# Replacements in a minibinder against a gamma-butyrobetaine hydroxylase-like domain

The target was a bacterial gamma-butyrobetaine hydroxylase-like N-terminal domain-containing protein.

Target sequence: MRLEPTNVQQIGNELAIRWNDGTESYFDLEILRRACPCAACGGEPDVLGNISRPNTTYSPESFALAGFDMVGGYALQPHWRDGHNTGIYSFQYLRRLAEAGLSKQLG

Starting minibinder: SPPMSRREGLRYIDESEERLLQALRNGFDLRGALYAFRREVEELARRMRRLASEFRRTFREFERRVRGASREEFRRALEEHMEELRRIARKEPQ

Predicted complex (target, then binder):
Amino acid sequence: MRLEPTNVQQIGNELAIRWNDGTESYFDLEILRRACPCAACGGEPDVLGNISRPNTTYSPESFALAGFDMVGGYALQPHWRDGHNTGIYSFQYLRRLAEAGLSKQLG
Amino acid sequence: SPPMSRREGLRYIDESEERLLQALRNGFDLRGALYAFRREVEELARRMRRLASEFRRTFREFERRVRGASREEFRRALEEHMEELRRIARKEPQ
């Protein structure tokens, strides 16, 4: 069975995900923003393979959601109130974050 | 985080209630709902410092009340506690 959310919902400063395996993950929004996988947040390798990470300046709006979209049945795209919306968080990536201890897990 | 005014605190409580009730309708685990609610009460306590002890004390009473509660009992207790949070928040002078 392919990992998919059955429900995604914001509760306060948490993004709550119920998964199709019956488990739940609760992601603090600041942690989720700081884990954004886009090139602007995570950096890109140069032609020598070195990762150059930009200095990201965050404001309170960087950790607040304006909304989110589901992308192609495989990912979640948050729209942050600071205007940042380039992060495509695959469900596999979100599971990896949860397994790394970056979310509260139930189930 | 900057302090909340009375109006901001009441808005936060209204939004919290709406989202928690939606989570209960959507079948989220009660332990998850309690975890999320605890985090929201702590945010109120942090940003409305004069009222923090009262927010925390009444939340501990809520936690005891919902121990072993059915989903419907939890929902009813939640709605009643939201009114308690509003009563506390109205004590903020602005």

Structures and binding effects alike were evaluated in silico, not measured.

## Round 1: F28I

The predicted effect of F28I was strongly unfavorable relative to the parent sequence, meaning the best design so far, here the starting one. In the loop between the binder's first two helices, Phe28 had rested against target Asn7, Ala16, Ile17, Arg18 and Glu24. The Ile28 variant could not be placed reliably and was dropped. A smaller, branched side chain probably could not cover the same strand surface as a flat ring.

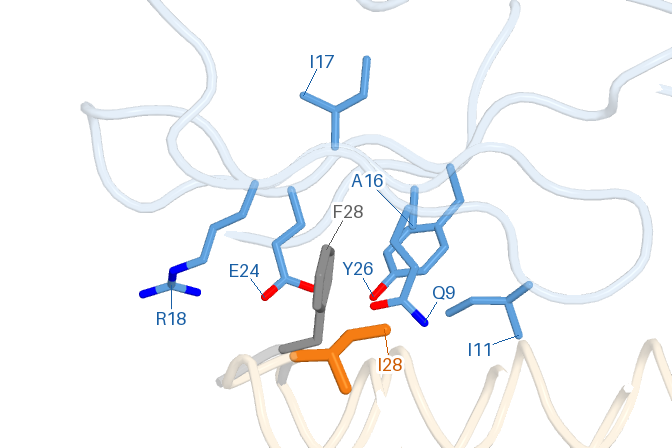
F28I overlaid on the parent's pose, with the old side chain gray, the new one orange, and target residues including Ala16, Ile17, Arg18 and Glu24 blue. Dashes in these pictures mark polar contacts in a single prediction; the text goes by what most predictions agree on, which may be fewer bonds.

## Round 2: R39K

The computed affinity conferred by R39K trailed far behind that of the parent sequence. Arg39, on binder helix 2, had formed salt bridges with target Glu14 and Asp28, whereas the lysine variant had no dependable binding mode. Keeping the positive charge was evidently not enough.

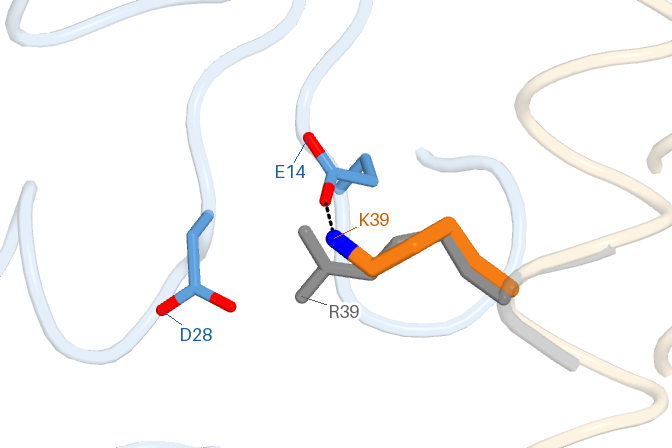
R39K with target Glu14 and Asp28.

## Round 3: Q22R

The Q22R variant lost much of its predicted affinity. Gln22, on binder helix 1, had lain against target Gln9. With the longer, charged arginine, the binder's position became uncertain, leaving no trustworthy contacts to explain the loss.

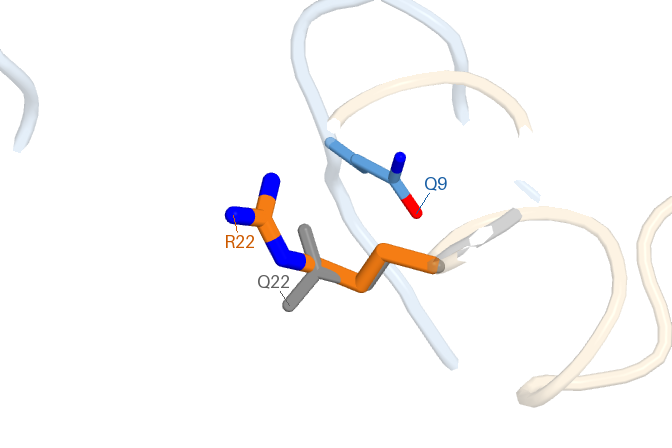
Q22R overlaid on the parent's pose, with target Gln9.

## Round 4: Y35E

Y35E was evaluated for its effect on binding, and the prediction was highly unfavorable. Tyr35 of binder helix 2 had contacted target Glu14, Tyr26 and Lys104, but no convincing complex emerged with Glu35. The replacement removed an aromatic surface and may also have put a repelling negative charge beside target Glu14.

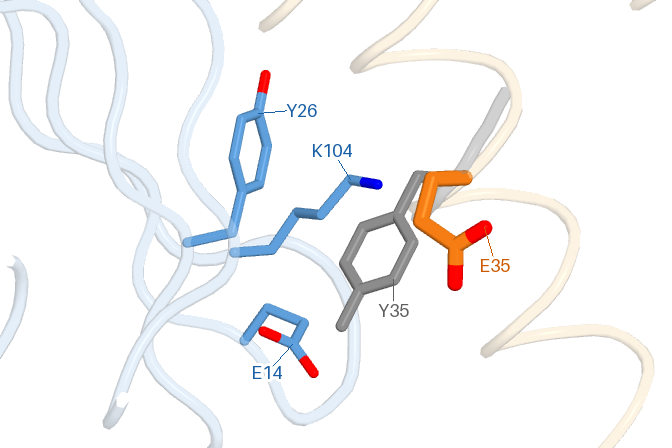
Y35E overlaid on the parent's pose, with target Glu14, Tyr26 and Lys104.

## Round 5: R19P

The R19P variant was expected to bind far more weakly than the parent sequence. Arg19, on binder helix 1, had touched target Gln10 and Ile11, with hydrogen bonds from its backbone to target Gln9 and from its side chain to the Gln10 backbone. The variant had no well-defined placement. Proline lacks an amide hydrogen and may have distorted the helix.

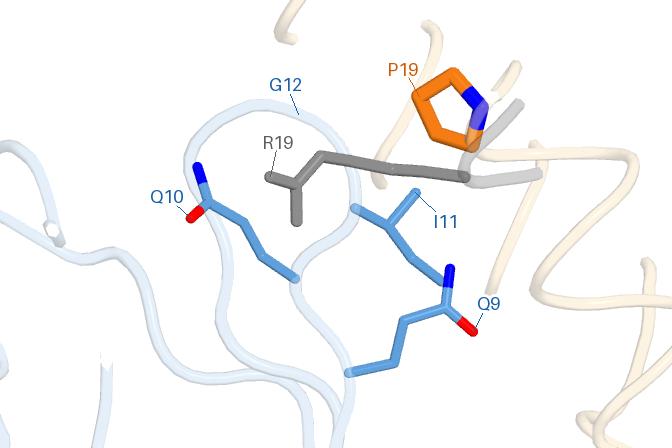
R19P with target Gln9, Gln10, Ile11 and Gly12.

## Round 6: E43N

The binder with E43N was a much weaker predicted hit, so the starting design remained the parent sequence. Glu43, on binder helix 2, had only grazed target Asn13, yet the shorter, neutral asparagine left the complex in doubt. So slight a contact did not explain the loss.

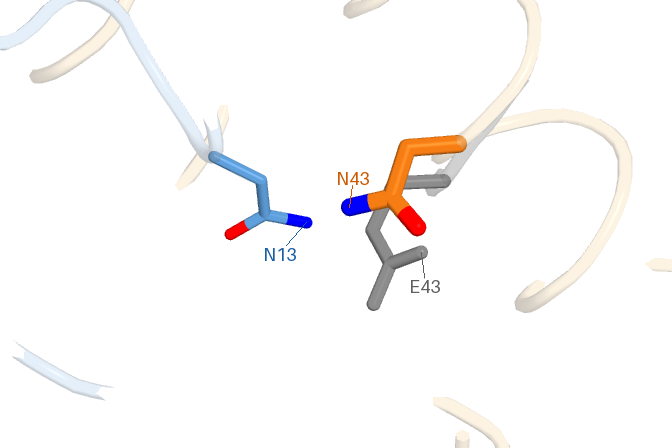
E43N with target Asn13.

## Round 7: R19Q

The predicted effect of R19Q was strongly favorable, and the variant became the parent sequence. Binder Gln19 kept the backbone hydrogen bond to target Gln9 and the contact with Ile11, but bonded to the backbone of target Gly12 in place of Gln10. Elsewhere, binder Phe28 reached target Gln9, binder Tyr35 gained a hydrogen bond to target Glu14, and binder Glu40 let go of target Gly12. A smaller, uncharged side chain may have allowed the whole interface to settle better.

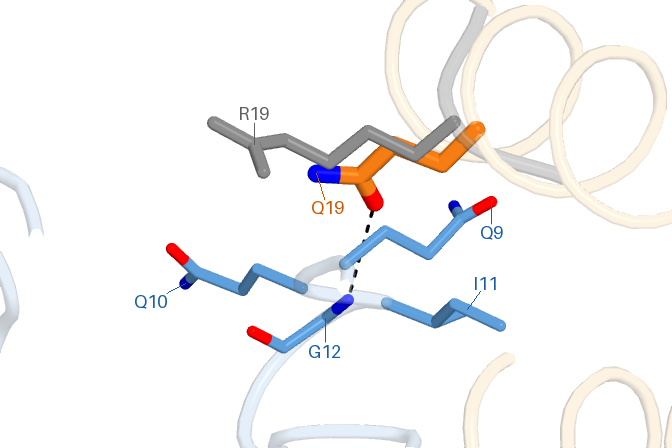
R19Q with target Gln9, Gln10, Ile11 and Gly12.

## Round 8: A33F

The modelled affinity conferred by A33F fell far below that of the new parent sequence. On binder helix 2, both alanine and phenylalanine merely brushed target Tyr26. A few contacts appeared elsewhere, but binder Tyr35 lost its packing and hydrogen bond with target Glu14. The added bulk seemed to disturb its neighbors while contributing little itself.

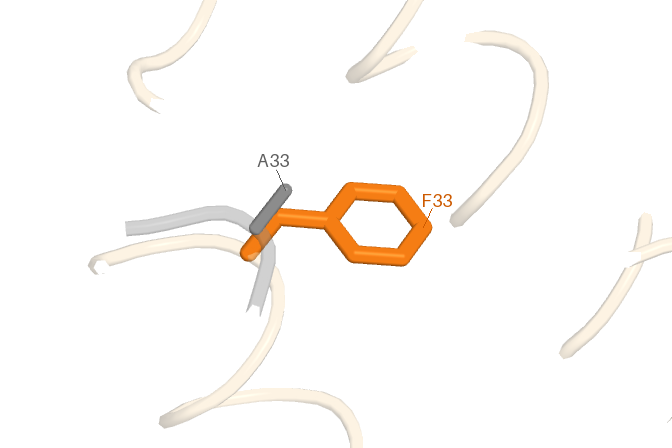
A33F, with no target residue near enough to be drawn.

## Round 9: G27S

The G27S variant suffered a large loss of computed affinity. Gly27, in the binder's loop, had been in marginal contact with target Arg18 and Glu24, and the serine variant could not be positioned with confidence. The loop may need a backbone shape that glycine adopts more easily than other residues.

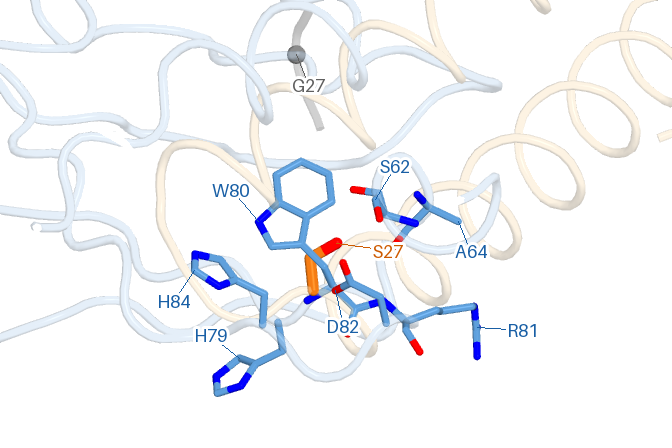
G27S overlaid on the parent's pose, with target residues including Ser62, His79, Trp80 and Arg81.

## Round 10: A36M

When A36M was evaluated for binding, the computed call was very unfavorable. Ala36 of binder helix 2 had sat against target Ile11. Methionine kept that contact and also reached target Tyr26, so lost contacts did not account for the result. The space may simply have been too tight for a long side chain.

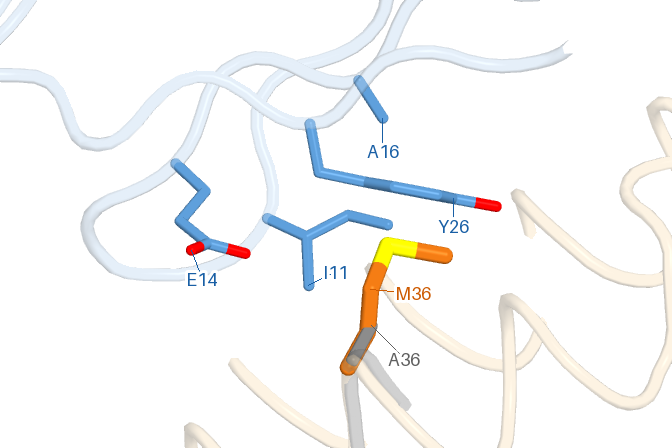
A36M with target Ile11, Glu14, Ala16 and Tyr26.

## Round 11: A23G

The A23G variant was predicted to show much weaker binding than the parent sequence. Ala23, on binder helix 1, had made a backbone hydrogen bond to target Gln9. Glycine could in principle do the same, but it gave no reliable complex, perhaps because losing the methyl group loosened the helix and its fit.

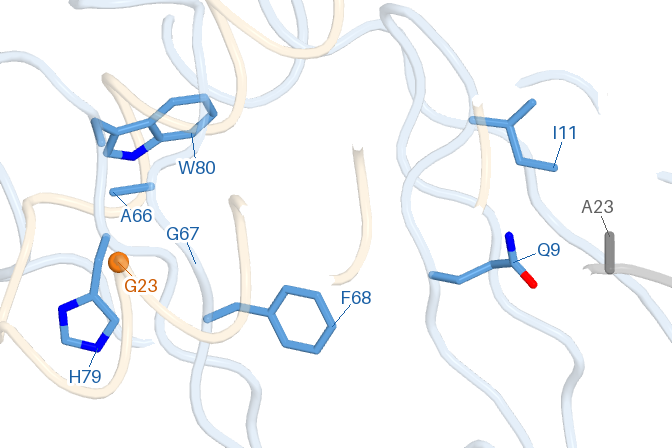
A23G overlaid on the parent's pose, with target residues including Gln9, Ile11, Phe68 and Trp80.

## Round 12: A23N

The binder with A23N was modelled as a far weaker hit than the parent sequence. Its placement was too uncertain to show whether the backbone bond to target Gln9 survived. Asparagine is larger and more polar than alanine and, like glycine, less suited to helices, suggesting that this position needed a small helix-forming residue.

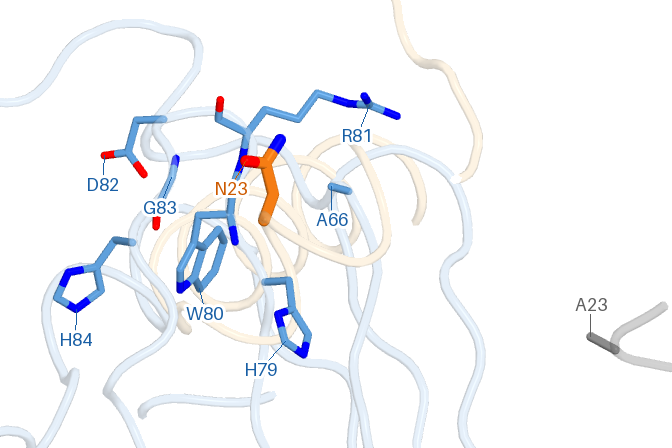
A23N overlaid on the parent's pose, with target residues including Ala66, His79, Trp80 and His84.

## Round 13: F28I

The predicted effect of F28I, now alongside Gln19, was again strongly unfavorable. Binder Phe28 had spanned target Asn7, Gln9, Ala16, Ile17, Arg18 and Glu24, while isoleucine met only Tyr26. The binder shifted, and its Gln22 and Ala23 lost their contacts with target Gln9. The ring thus appeared to hold helix 1 in register as well.

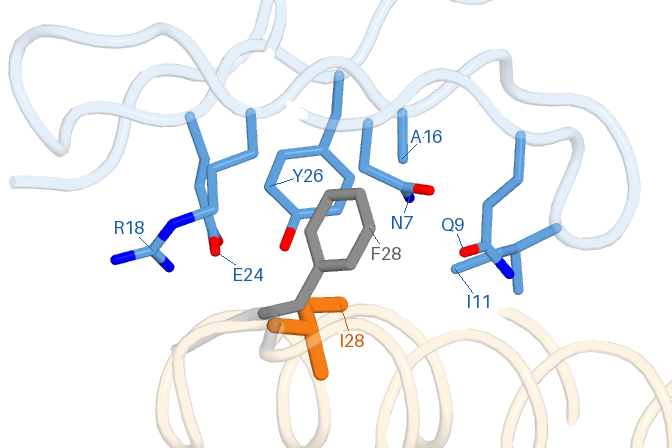
F28I with target residues including Asn7, Gln9, Arg18 and Tyr26.

## Round 14: G27L

The affinity computed for G27L lagged far behind that of the parent sequence. Where binder Gly27 had skimmed target Arg18 and Glu24, leucine left no credible binding mode. A small polar residue and a larger hydrophobic one had now fared alike, pointing to a need for glycine itself.

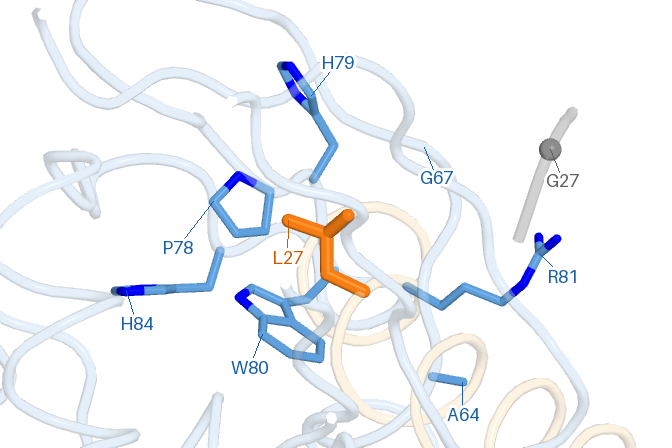
G27L overlaid on the parent's pose, with target residues including Ala64, Pro78, His79 and Trp80.

## Round 15: D29S

The D29S variant gained predicted affinity and became the parent sequence, with Gln19 retained. Asp29, in the binder's loop, had bonded to target Glu24 through its backbone alone. Serine preserved that hydrogen bond and added one from its side chain. Exchanging a carboxylate for a hydroxyl probably also eased repulsion from the glutamate.

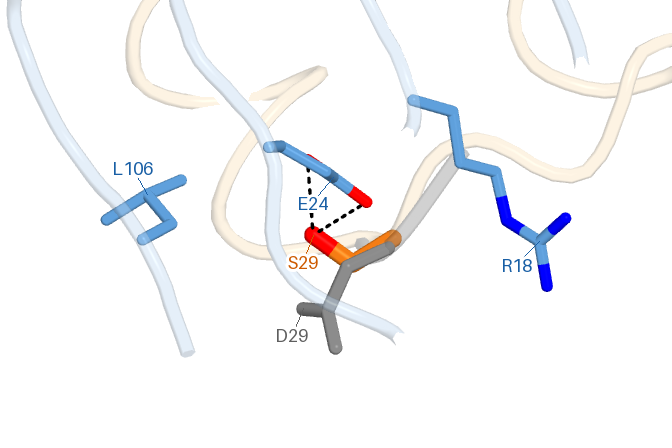
D29S with target Arg18, Glu24 and Leu106.

## Round 16: Q19M

Q19M was assessed for its effect on binding, and the prediction was roughly neutral, so Gln19 stayed. Binder Met19 kept the backbone bond to target Gln9 and the packing against Ile11. The bond to target Gly12 disappeared, as did one between binder Glu43 and target Asn13. The earlier benefit of R19Q may therefore have owed more to removing arginine than to bonding with Gly12.

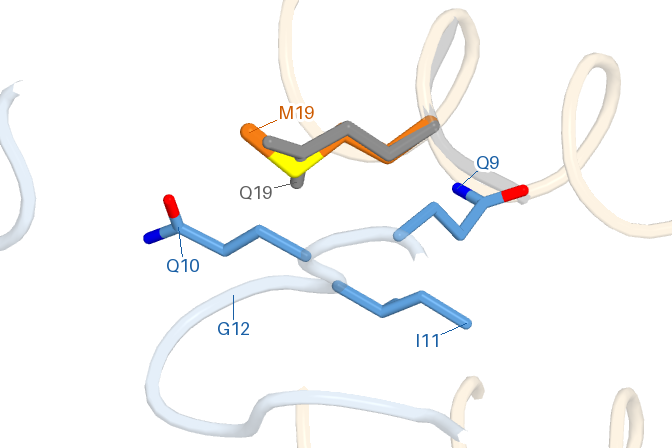
Q19M with target Gln9, Gln10, Ile11 and Gly12.

## Round 17: F28M

The F28M variant was expected to bind much less well than the parent sequence. Binder Met28 touched target Ile11 and Tyr26 instead of the broad patch under the phenylalanine. As with isoleucine, being hydrophobic seemed insufficient without the ring's shape.

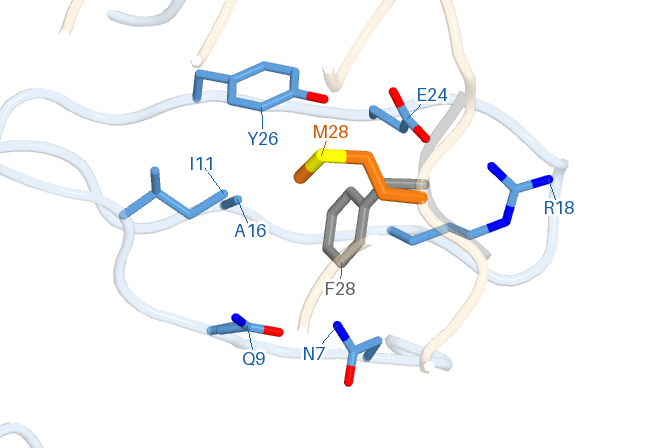
F28M with target residues including Ile11, Ala16, Arg18 and Tyr26.

## Round 18: Q22K

The binder with Q22K was predicted to be a hit comparable to the parent sequence, which was retained. Its Lys22 lay against target Gln9 as glutamine had. Positive charge was thus tolerated here, and the earlier result with arginine could have reflected either its shape or the different parent.

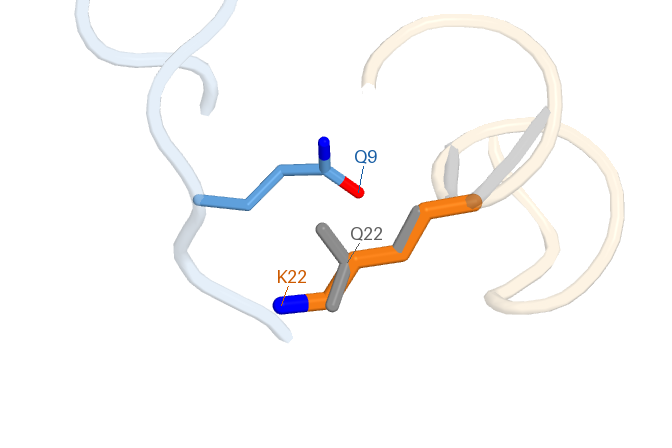
Q22K with target Gln9.

## Round 19: R39M

The computed effect of R39M was about neutral for binding, and it was not carried forward. Binder Met39 still leaned on target Glu14 but gave up the salt bridges to Glu14 and Asp28. Binder Tyr35 lost its hydrogen bond to target Glu14, while binder Glu40 regained one to the target's Gly12 backbone, possibly compensating. The salt bridges looked dispensable in this parent, and the contacts did not explain why lysine had cost so much in the starting design.

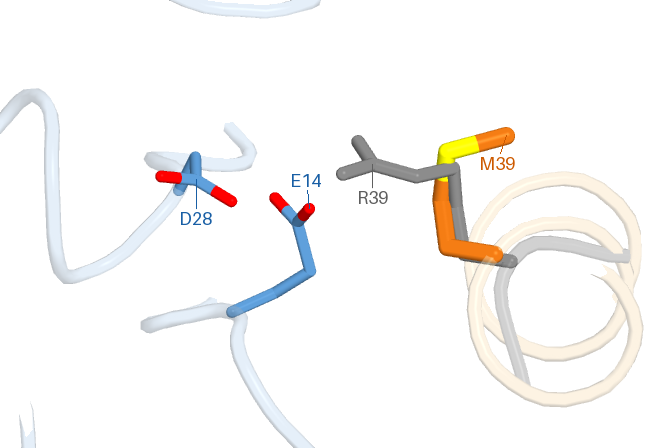
R39M with target Glu14 and Asp28.

## The final design: R19Q/D29S

The best design overall carried R19Q/D29S and was predicted to bind far better than the start, with a confidently modelled interface.

Final sequence: SPPMSRREGLRYIDESEEQLLQALRNGFSLRGALYAFRREVEELARRMRRLASEFRRTFREFERRVRGASREEFRRALEEHMEELRRIARKEPQ

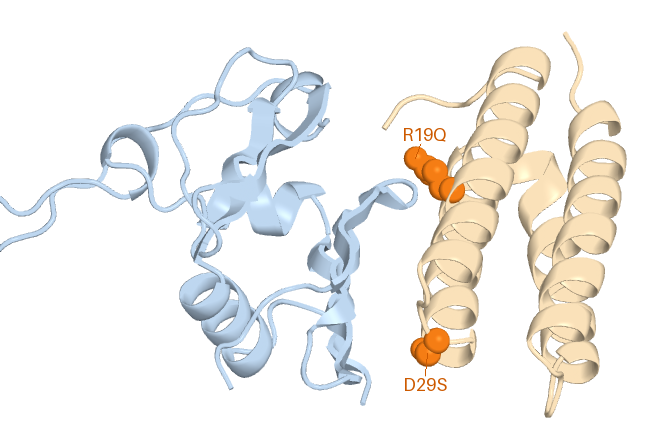
The final complex, with the target pale blue, the binder pale orange and the side chains changed by R19Q/D29S as orange spheres.

## What this target wants from a binder

The predictions favored two helices and their connecting loop laid across the target's strands. In the binder's loop, they favored glycine at 27, whose backbone bonded to target Arg18 in the final complex, a phenylalanine ring at 28, and serine over aspartate at 29, facing target Glu24.

On the binder's helices, they favored an uncharged glutamine or methionine at 19 beside target Ile11, small alanines at 23, 33 and 36, and tyrosine at 35 against target Glu14, Tyr26 and Lys104. Binder Glu43, bonded to target Asn13, was preferred to asparagine. Binder Leu20 and Asn26 also made contacts but were never varied. In the improved binder, position 22 accepted glutamine or lysine, and 39 accepted arginine or methionine.

The predictions disfavored proline at 19, glycine or asparagine at 23, added bulk at 27, 33 or 36, aliphatic substitutes for Phe28, and glutamate at 35. Q22R and R39K were also heavily penalized, though both were tried only in the starting design.